# Designing a minibinder against an Algiphilus antitoxin domain

A tyrosine sits in the first helix of our target, an antitoxin Xre/MbcA/ParS toxin-binding domain-containing protein from Algiphilus sp. Around it lies the site for a 70-residue helical minibinder.

Target: MRTQYDVKLIAAILGLHHGREGYSKIWLSERMRQGLPGVSLVRVHQNVLGGNKEHLRPVASRSTLIRARRGSGPLSPSTSEKVVRLAQVWIQAQGVYKDDSKARRFLAEPHMMLRGLPPLTVAVTNRAGLEAVEQLIGRLRFGSAP

Starting binder: SRRERERRARELRRRAARGLAELAREGKETYREMVADPGSSPSYQATTVRIFRSLARDEQAELERELAAL

Here is the predicted structure of the unmutated complex.
Amino acid sequence: MRTQYDVKLIAAILGLHHGREGYSKIWLSERMRQGLPGVSLVRVHQNVLGGNKEHLRPVASRSTLIRARRGSGPLSPSTSEKVVRLAQVWIQAQGVYKDDSKARRFLAEPHMMLRGLPPLTVAVTNRAGLEAVEQLIGRLRFGSAP
Amino acid sequence: SRRERERRARELRRRAARGLAELAREGKETYREMVADPGSSPSYQATTVRIFRSLARDEQAELERELAAL
Repeated sequence: MRTQYDVKLIAAILGLHHGREGYSKIWLSERMRQGLPGVSLVRVHQNVLGGNKEHLRPVASRSTLIRARRGSGPLSPSTSEKVVRLAQVWIQAQGVYKDDSKARRFLAEPHMMLRGLPPLTVAVTNRAGLEAVEQLIGRLRFGSAP
Repeated sequence: SRRERERRARELRRRAARGLAELAREGKETYREMVADPGSSPSYQATTVRIFRSLARDEQAELERELAAL
């Protein structure tokens, strides 16, 4: 997470609204620790994954999505972390692709540089996985040469 | 009933309009802050615009799905 603007973009993607404290990494950390509202899962499923339920599997079960749609909450801290990582990698993918479908395909399709794993699966697993996908995206942005 | 479906359709449209207006306001505010910040790049500013446009398209698509389900 690079800047205060990353937090604002993550919040917009996840449907999170700050109170008087404003957007900050500390604010986001507290929200994740508390568990994000179910709307955050619904929004990443729709916006980032295009409503594809198979692509949701690394992040949350179908039953978790159903409960989130009903407004049952909060998400577990573990699911909240995965949702934030997916939003982070979505911001980075949007920096490379001009088209939602292309960015979604990048995230969903196996990638040789990730040992045949999809970027979305790698990115949501842990911090090291997210960093690996961000490095790959950096290569795509700057390393288009052979 | 038809009248109940029409009432729900109006409610769904009003909710979507509020969401779109909020996204537009947030996007403009965020973009203006970035342009004023010498630490932000034109590339990141462009990414910001794409993300808010993607969210707006999502809001519109969700409205369409909800209306179709009535």

Every structure and outcome here is a computer prediction, untested by experiment.

The binder's first helix meets target Tyr5, Lys8 and His17. Its second runs across target Leu9, Ala12 and Ile13 and reaches Asn47 and Asp100. Mutations are always in the binder, and each design is made from the running best and compared with it.

## 1. Positions 44 and 54

Might tyrosine 44 to asparagine, with serine 54 to histidine, weaken binding? Yes, poorer binding is expected. His54 still hydrogen-bonds to target Asn47 and Asp100. Asn44, however, touches only target Met1, whereas the tyrosine covered target Tyr5 and Leu9 and hydrogen-bonded to Asp6. Losing that ring is the likelier cause.

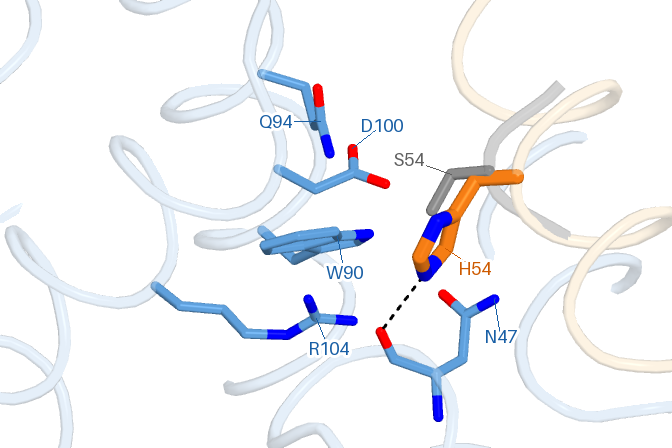
Serine 54 to histidine near target Asn47, Trp90 and Asp100, with the old side chain gray, the new one orange and target residues blue. Each close-up shows one of several predicted models, with close polar atoms joined by dashes; the discussion ignores those that don't recur across predictions.

## 2. Positions 50 and 52

Suppose we mutate arginine 50 to tyrosine and phenylalanine 52 to tyrosine. Would the binder be poorer? Yes, far poorer in the prediction, with no reliable placement on the target. Arg50 lay against target Lys98, and Phe52 against Leu9 and Ala12. A hydroxyl may suit that nonpolar patch badly, but either mutation could be responsible.

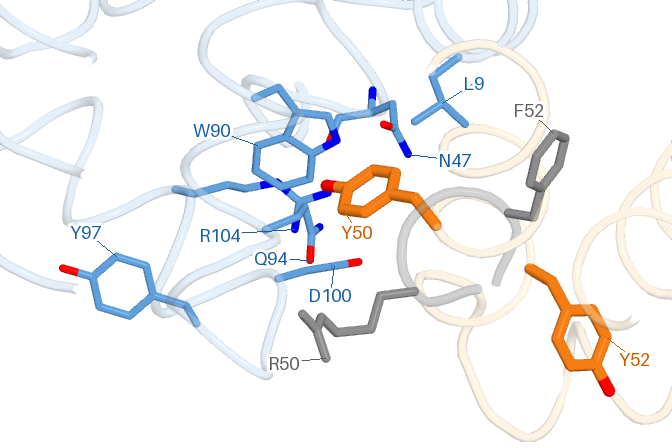
Arginine 50 and phenylalanine 52 to tyrosine, laid onto the earlier pose, near target Leu9, Gln94 and Tyr97.

## 3. Positions 47 and 50

Does threonine 47 to histidine, with arginine 50 to alanine, weaken or strengthen the grip? It is predicted to weaken it greatly, and again the binder's position is uncertain. Histidine may crowd target Gln94 and Gly95, where the small threonine rested, while alanine is probably too short to reach target Lys98.

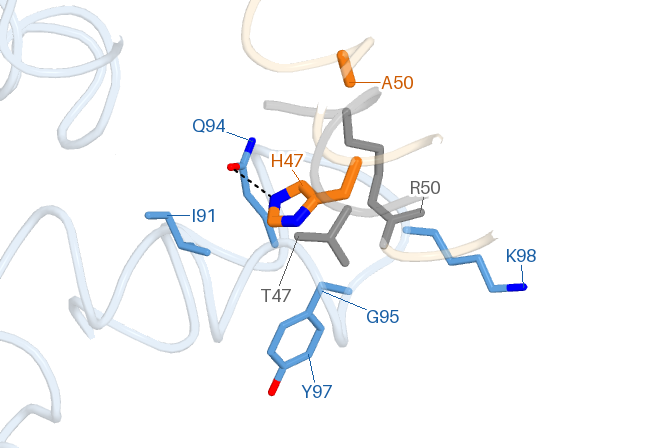
Threonine 47 to histidine and arginine 50 to alanine, near target Gln94, Gly95 and Lys98.

## 4. Positions 39 and 47

Would glycine 39 to aspartate, with threonine 47 to leucine, hurt binding? Yes, it is predicted to hurt. Loop position 39 has no lasting contact either way. Leu47 keeps target Gln94 but loses Gly95, binder Ile51 leaves Gln94, and binder Asp58 loses its hydrogen bond to the backbone of target Asn47. Perhaps a larger residue shifts the helix, though the loop may also miss its flexible glycine.

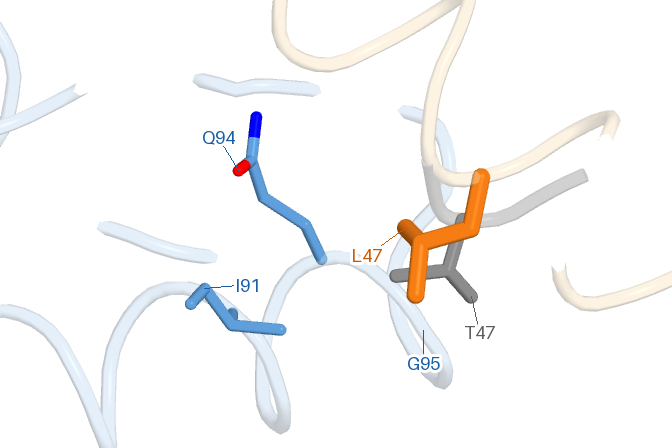
Threonine 47 to leucine beside target Ile91, Gln94 and Gly95.

## 5. Positions 22 and 54

Might glutamate 22 to aspartate, with serine 54 to proline, give poorer binding? Yes, much poorer binding is expected, without a dependable pose. Glu22 hydrogen-bonded to target His17, and Ser54 to Asn47 and Asp100. Aspartate shortens the reach, while proline removes the hydroxyl and probably distorts the helix.

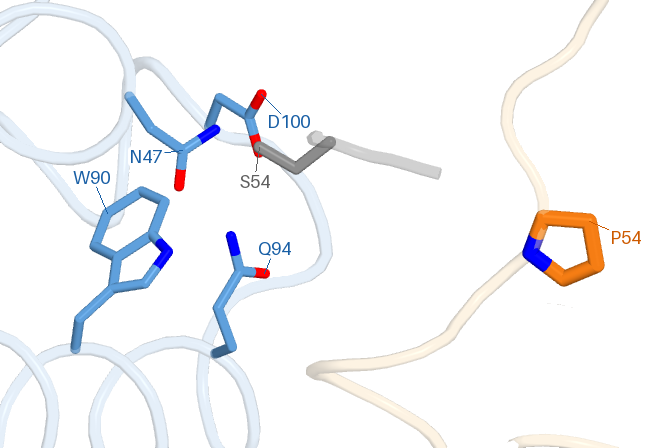
Serine 54 to proline, laid onto the earlier pose, near target Asn47 and Asp100.

## 6. Position 61

Suppose alanine 61 to arginine were present. Would this be a poorer binder? No, it is modelled as about as good. The alanine had no regular partner. The arginine brings its positive charge near target Arg104, apparently at little cost.

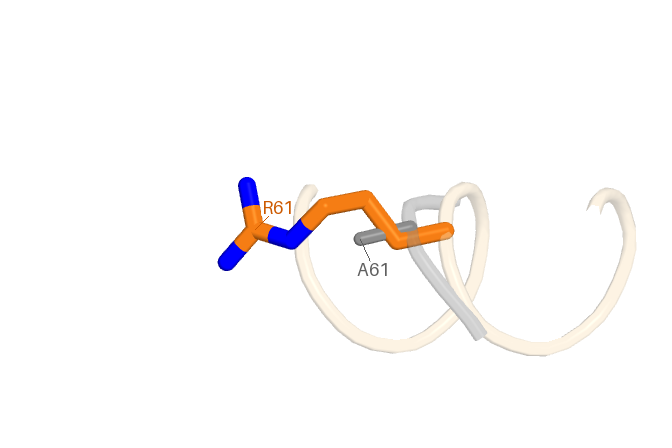
Alanine 61 to arginine, with no target residue near enough to draw.

## 7. Position 34

Does methionine 34 to leucine loosen or tighten the grip? Neither, as the computed grip is essentially unchanged. Both nonpolar side chains rest on target Tyr5, so leucine seems a fair substitute, although binder Asp37 stops leaning on that ring.

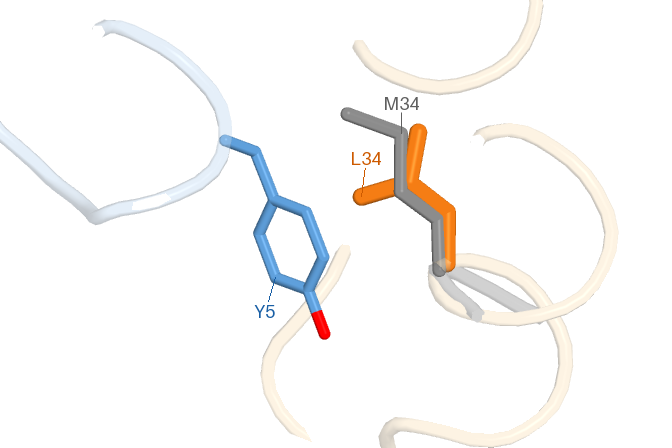
Methionine 34 to leucine beside target Tyr5.

## 8. Positions 30 and 57

Would threonine 30 to arginine, with arginine 57 to histidine, hurt binding? Yes, it is predicted to hurt badly. Thr30 only grazed target Lys8. Arg30 lies against it, pairing like charges, while His57 gives up the salt bridge to target Asp100. Both changes plausibly contribute.

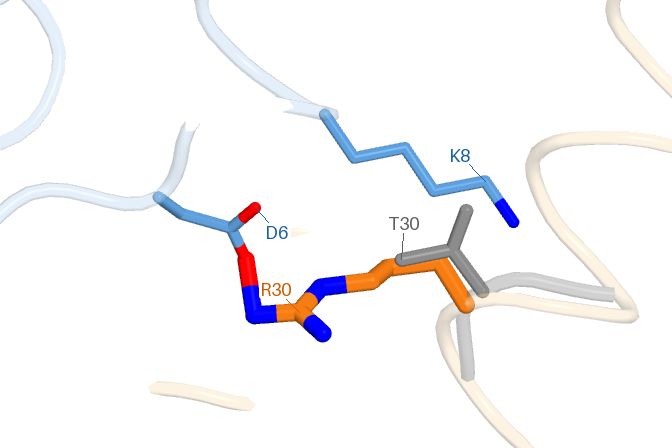
Threonine 30 to arginine near target Asp6 and Lys8.

## 9. Positions 23 and 33

Might leucine 23 to valine, with glutamate 33 to tyrosine, weaken binding? Yes, weaker binding is expected. Val23 loses a faint touch with target Arg43. Tyr33 trades the salt bridge to target Lys8 for a backbone hydrogen bond with Tyr5. Binder Glu29 now pairs with Lys8, but perhaps compensates only partly.

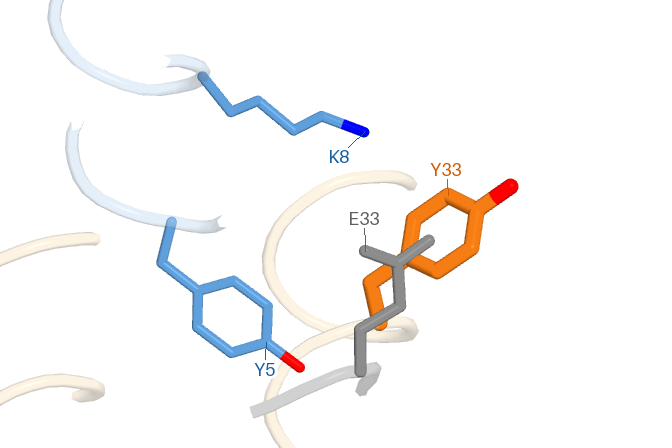
Glutamate 33 to tyrosine near target Tyr5 and Lys8.

## 10. Positions 34 and 62

Suppose we mutate methionine 34 to tryptophan and glutamate 62 to aspartate. Is the binder poorer? Yes, it is computed to be far poorer. Asp62 keeps the hydrogen bond to target Gln46. Trp34 reaches target Leu9 as well as Tyr5, but binder Thr48 loses Leu9. The bulky ring may displace its neighbours, though the contacts hardly explain so large a drop.

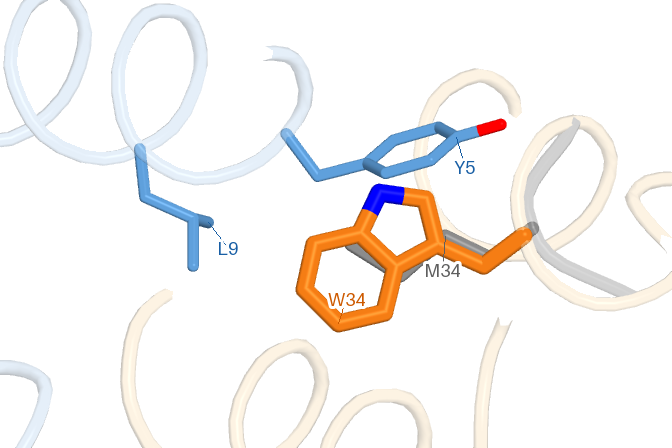
Methionine 34 to tryptophan beside target Tyr5 and Leu9.

## 11. Position 30

Does threonine 30 to leucine weaken or strengthen the grip? It strengthens the predicted grip, and this design becomes the running best. Where threonine brushed target Lys8, leucine nestles against Tyr5, Lys8 and Leu9, and binder Ile51 also reaches Leu9. Leucine probably fills a nonpolar gap without the charge that arginine brought. This time a single mutation earns the credit.

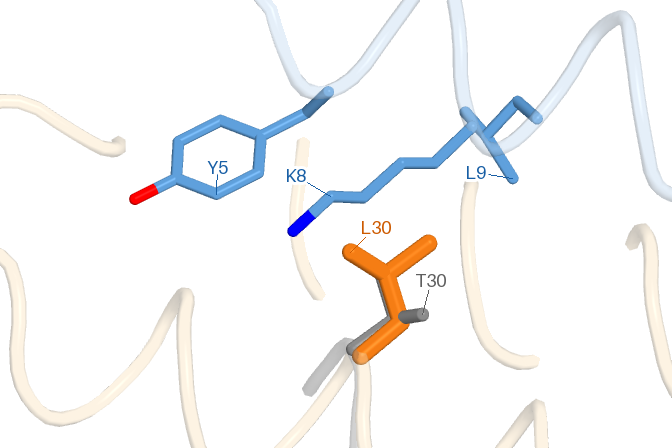
Threonine 30 to leucine among target Tyr5, Lys8 and Leu9.

## 12. Positions 43 and 62

Would serine 43 to glutamine, with glutamate 62 to glycine, hurt binding? No, the prediction shows no real effect. Gln43 settles against target Arg141, which serine scarcely reached, and Gly62 drops the hydrogen bond to target Gln46. Either both contacts matter little or the changes cancel. The running best stays.

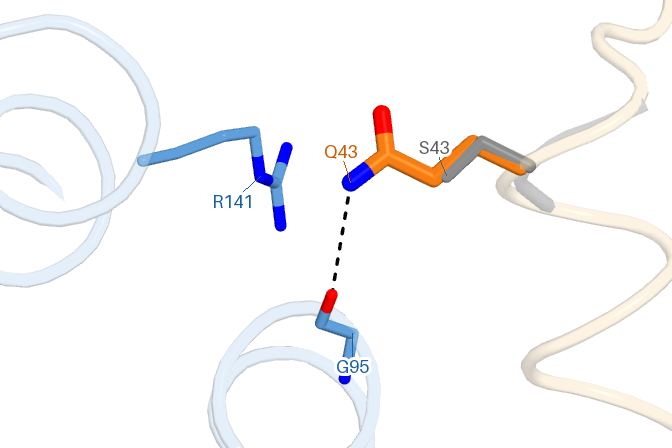
Serine 43 to glutamine near target Gly95 and Arg141.

## 13. Positions 26 and 66

Might glutamate 26 to phenylalanine, with glutamate 66 to glutamine, give poorer binding? No, better binding is expected, and both mutations join the running best. Glu26 skimmed target Ala12 and His17, whereas Phe26 lies against both, plus Lys8 and Tyr23. Binder Glu22 gains target His18 and binder Leu23 meets His17, although binder Ser54 and Asp58 lose hydrogen bonds to target Asn47. Position 66 has no stable contact either way, so the ring is the likely contributor, though it is never tested alone.

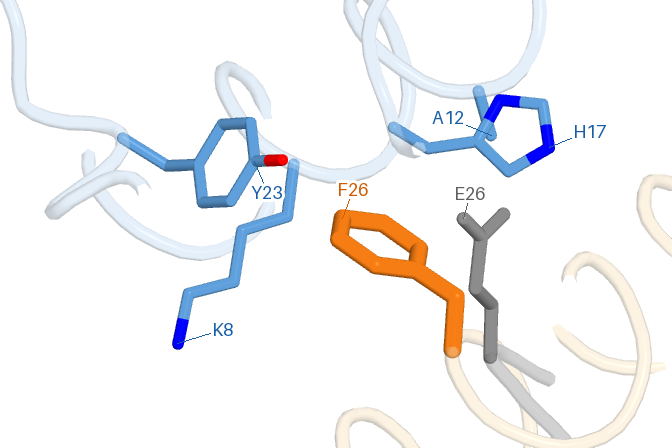
Glutamate 26 to phenylalanine among target Lys8, Ala12, His17 and Tyr23.

## 14. Position 23

Suppose leucine 23 to isoleucine were present. Would binding suffer? No, it is predicted to stay about the same. Isoleucine draws back from target His17, while binder Asp58 gains a salt bridge to target Arg104 but nears the like-charged Asp100. These shifts may balance, and we keep leucine.

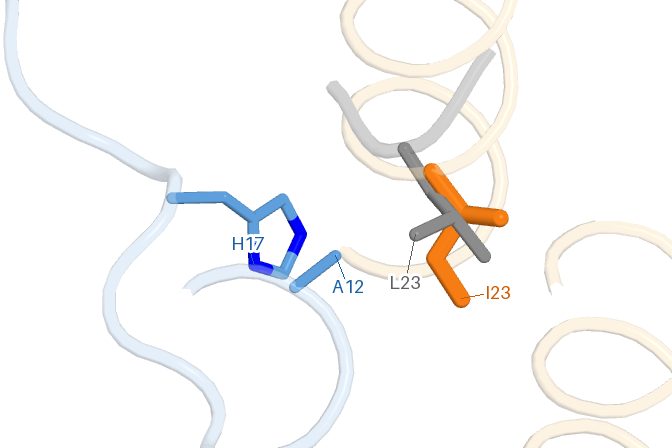
Leucine 23 to isoleucine near target Ala12 and His17.

## 15. Positions 26 and 55

Does phenylalanine 26 to isoleucine, with leucine 55 to phenylalanine, loosen or tighten the grip? It loosens the modelled grip greatly. Ile26 just brushes target Ala12, and the neighbouring contacts with target His17 and His18 vanish. Phe55 keeps target Ile13 and Asn47 but loses Ala12. Position 26 may need the flat ring, position 55 may lack room for one, or both.

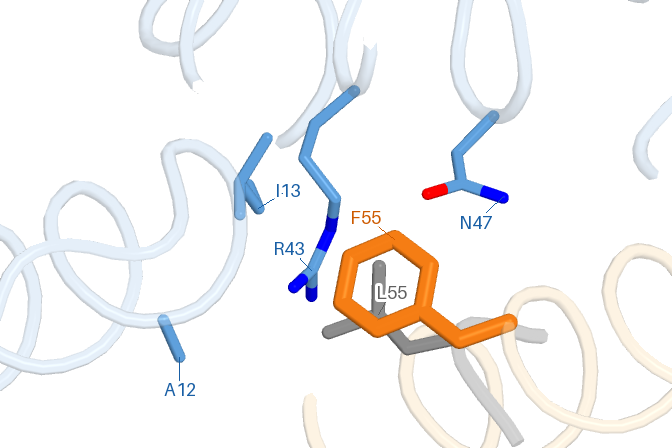
Leucine 55 to phenylalanine near target Ala12, Ile13 and Asn47.

## 16. Position 61

Would alanine 61 to arginine hurt binding in the present running best? No, little effect is predicted. Neither side chain holds a contact with the target, so alanine stays.

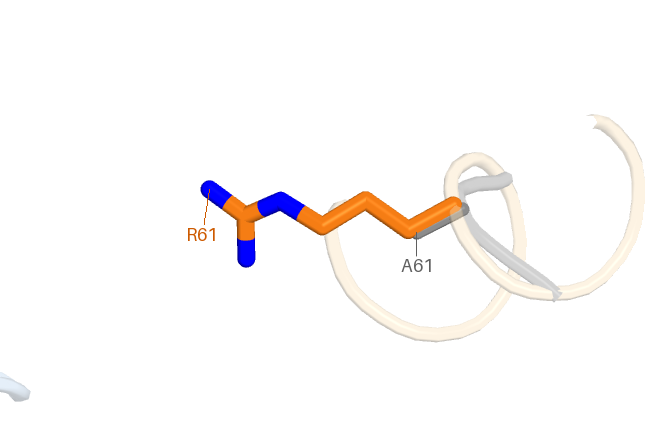
Alanine 61 to arginine, with no target residue close enough to show.

## What the target wants

The best overall is design 13, carrying threonine 30 to leucine, glutamate 26 to phenylalanine and glutamate 66 to glutamine. It is predicted to bind far better than the starting binder, with a confidently modelled interface.

Final binder: SRRERERRARELRRRAARGLAELARFGKELYREMVADPGSSPSYQATTVRIFRSLARDEQAELERQLAAL

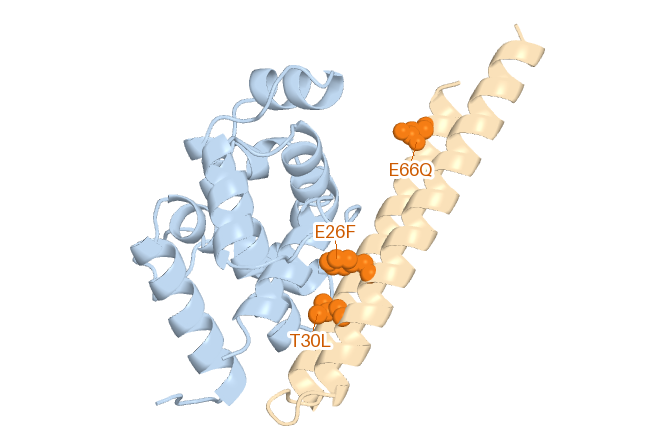
The final complex, with the target pale blue, the binder pale orange and side chains changed from the start as orange spheres.

The predictions favor nonpolar cover along the target's first helix. That means leucine at binder position 30, between target Tyr5, Lys8 and Leu9, and probably an aromatic ring at 26, beside target His17 and Tyr23. Methionine or leucine serves at 34. Binder Tyr44, Ile51, Phe52 and Leu55 complete the core.

Around it, the favored designs keep binder Glu33 paired with target Lys8, binder Ser54 and Arg57 with target Asp100, a small threonine at 47, and Arg50 against target Lys98. Binder position 61 tolerates arginine, and position 23 isoleucine.

The predictions caution against extra bulk at binder positions 34, 47, 52 and 55, proline at 54, positive charge at 30, and giving up Tyr44 or the salt bridges. These warnings come from paired mutations, so the blame on any single position remains an inference.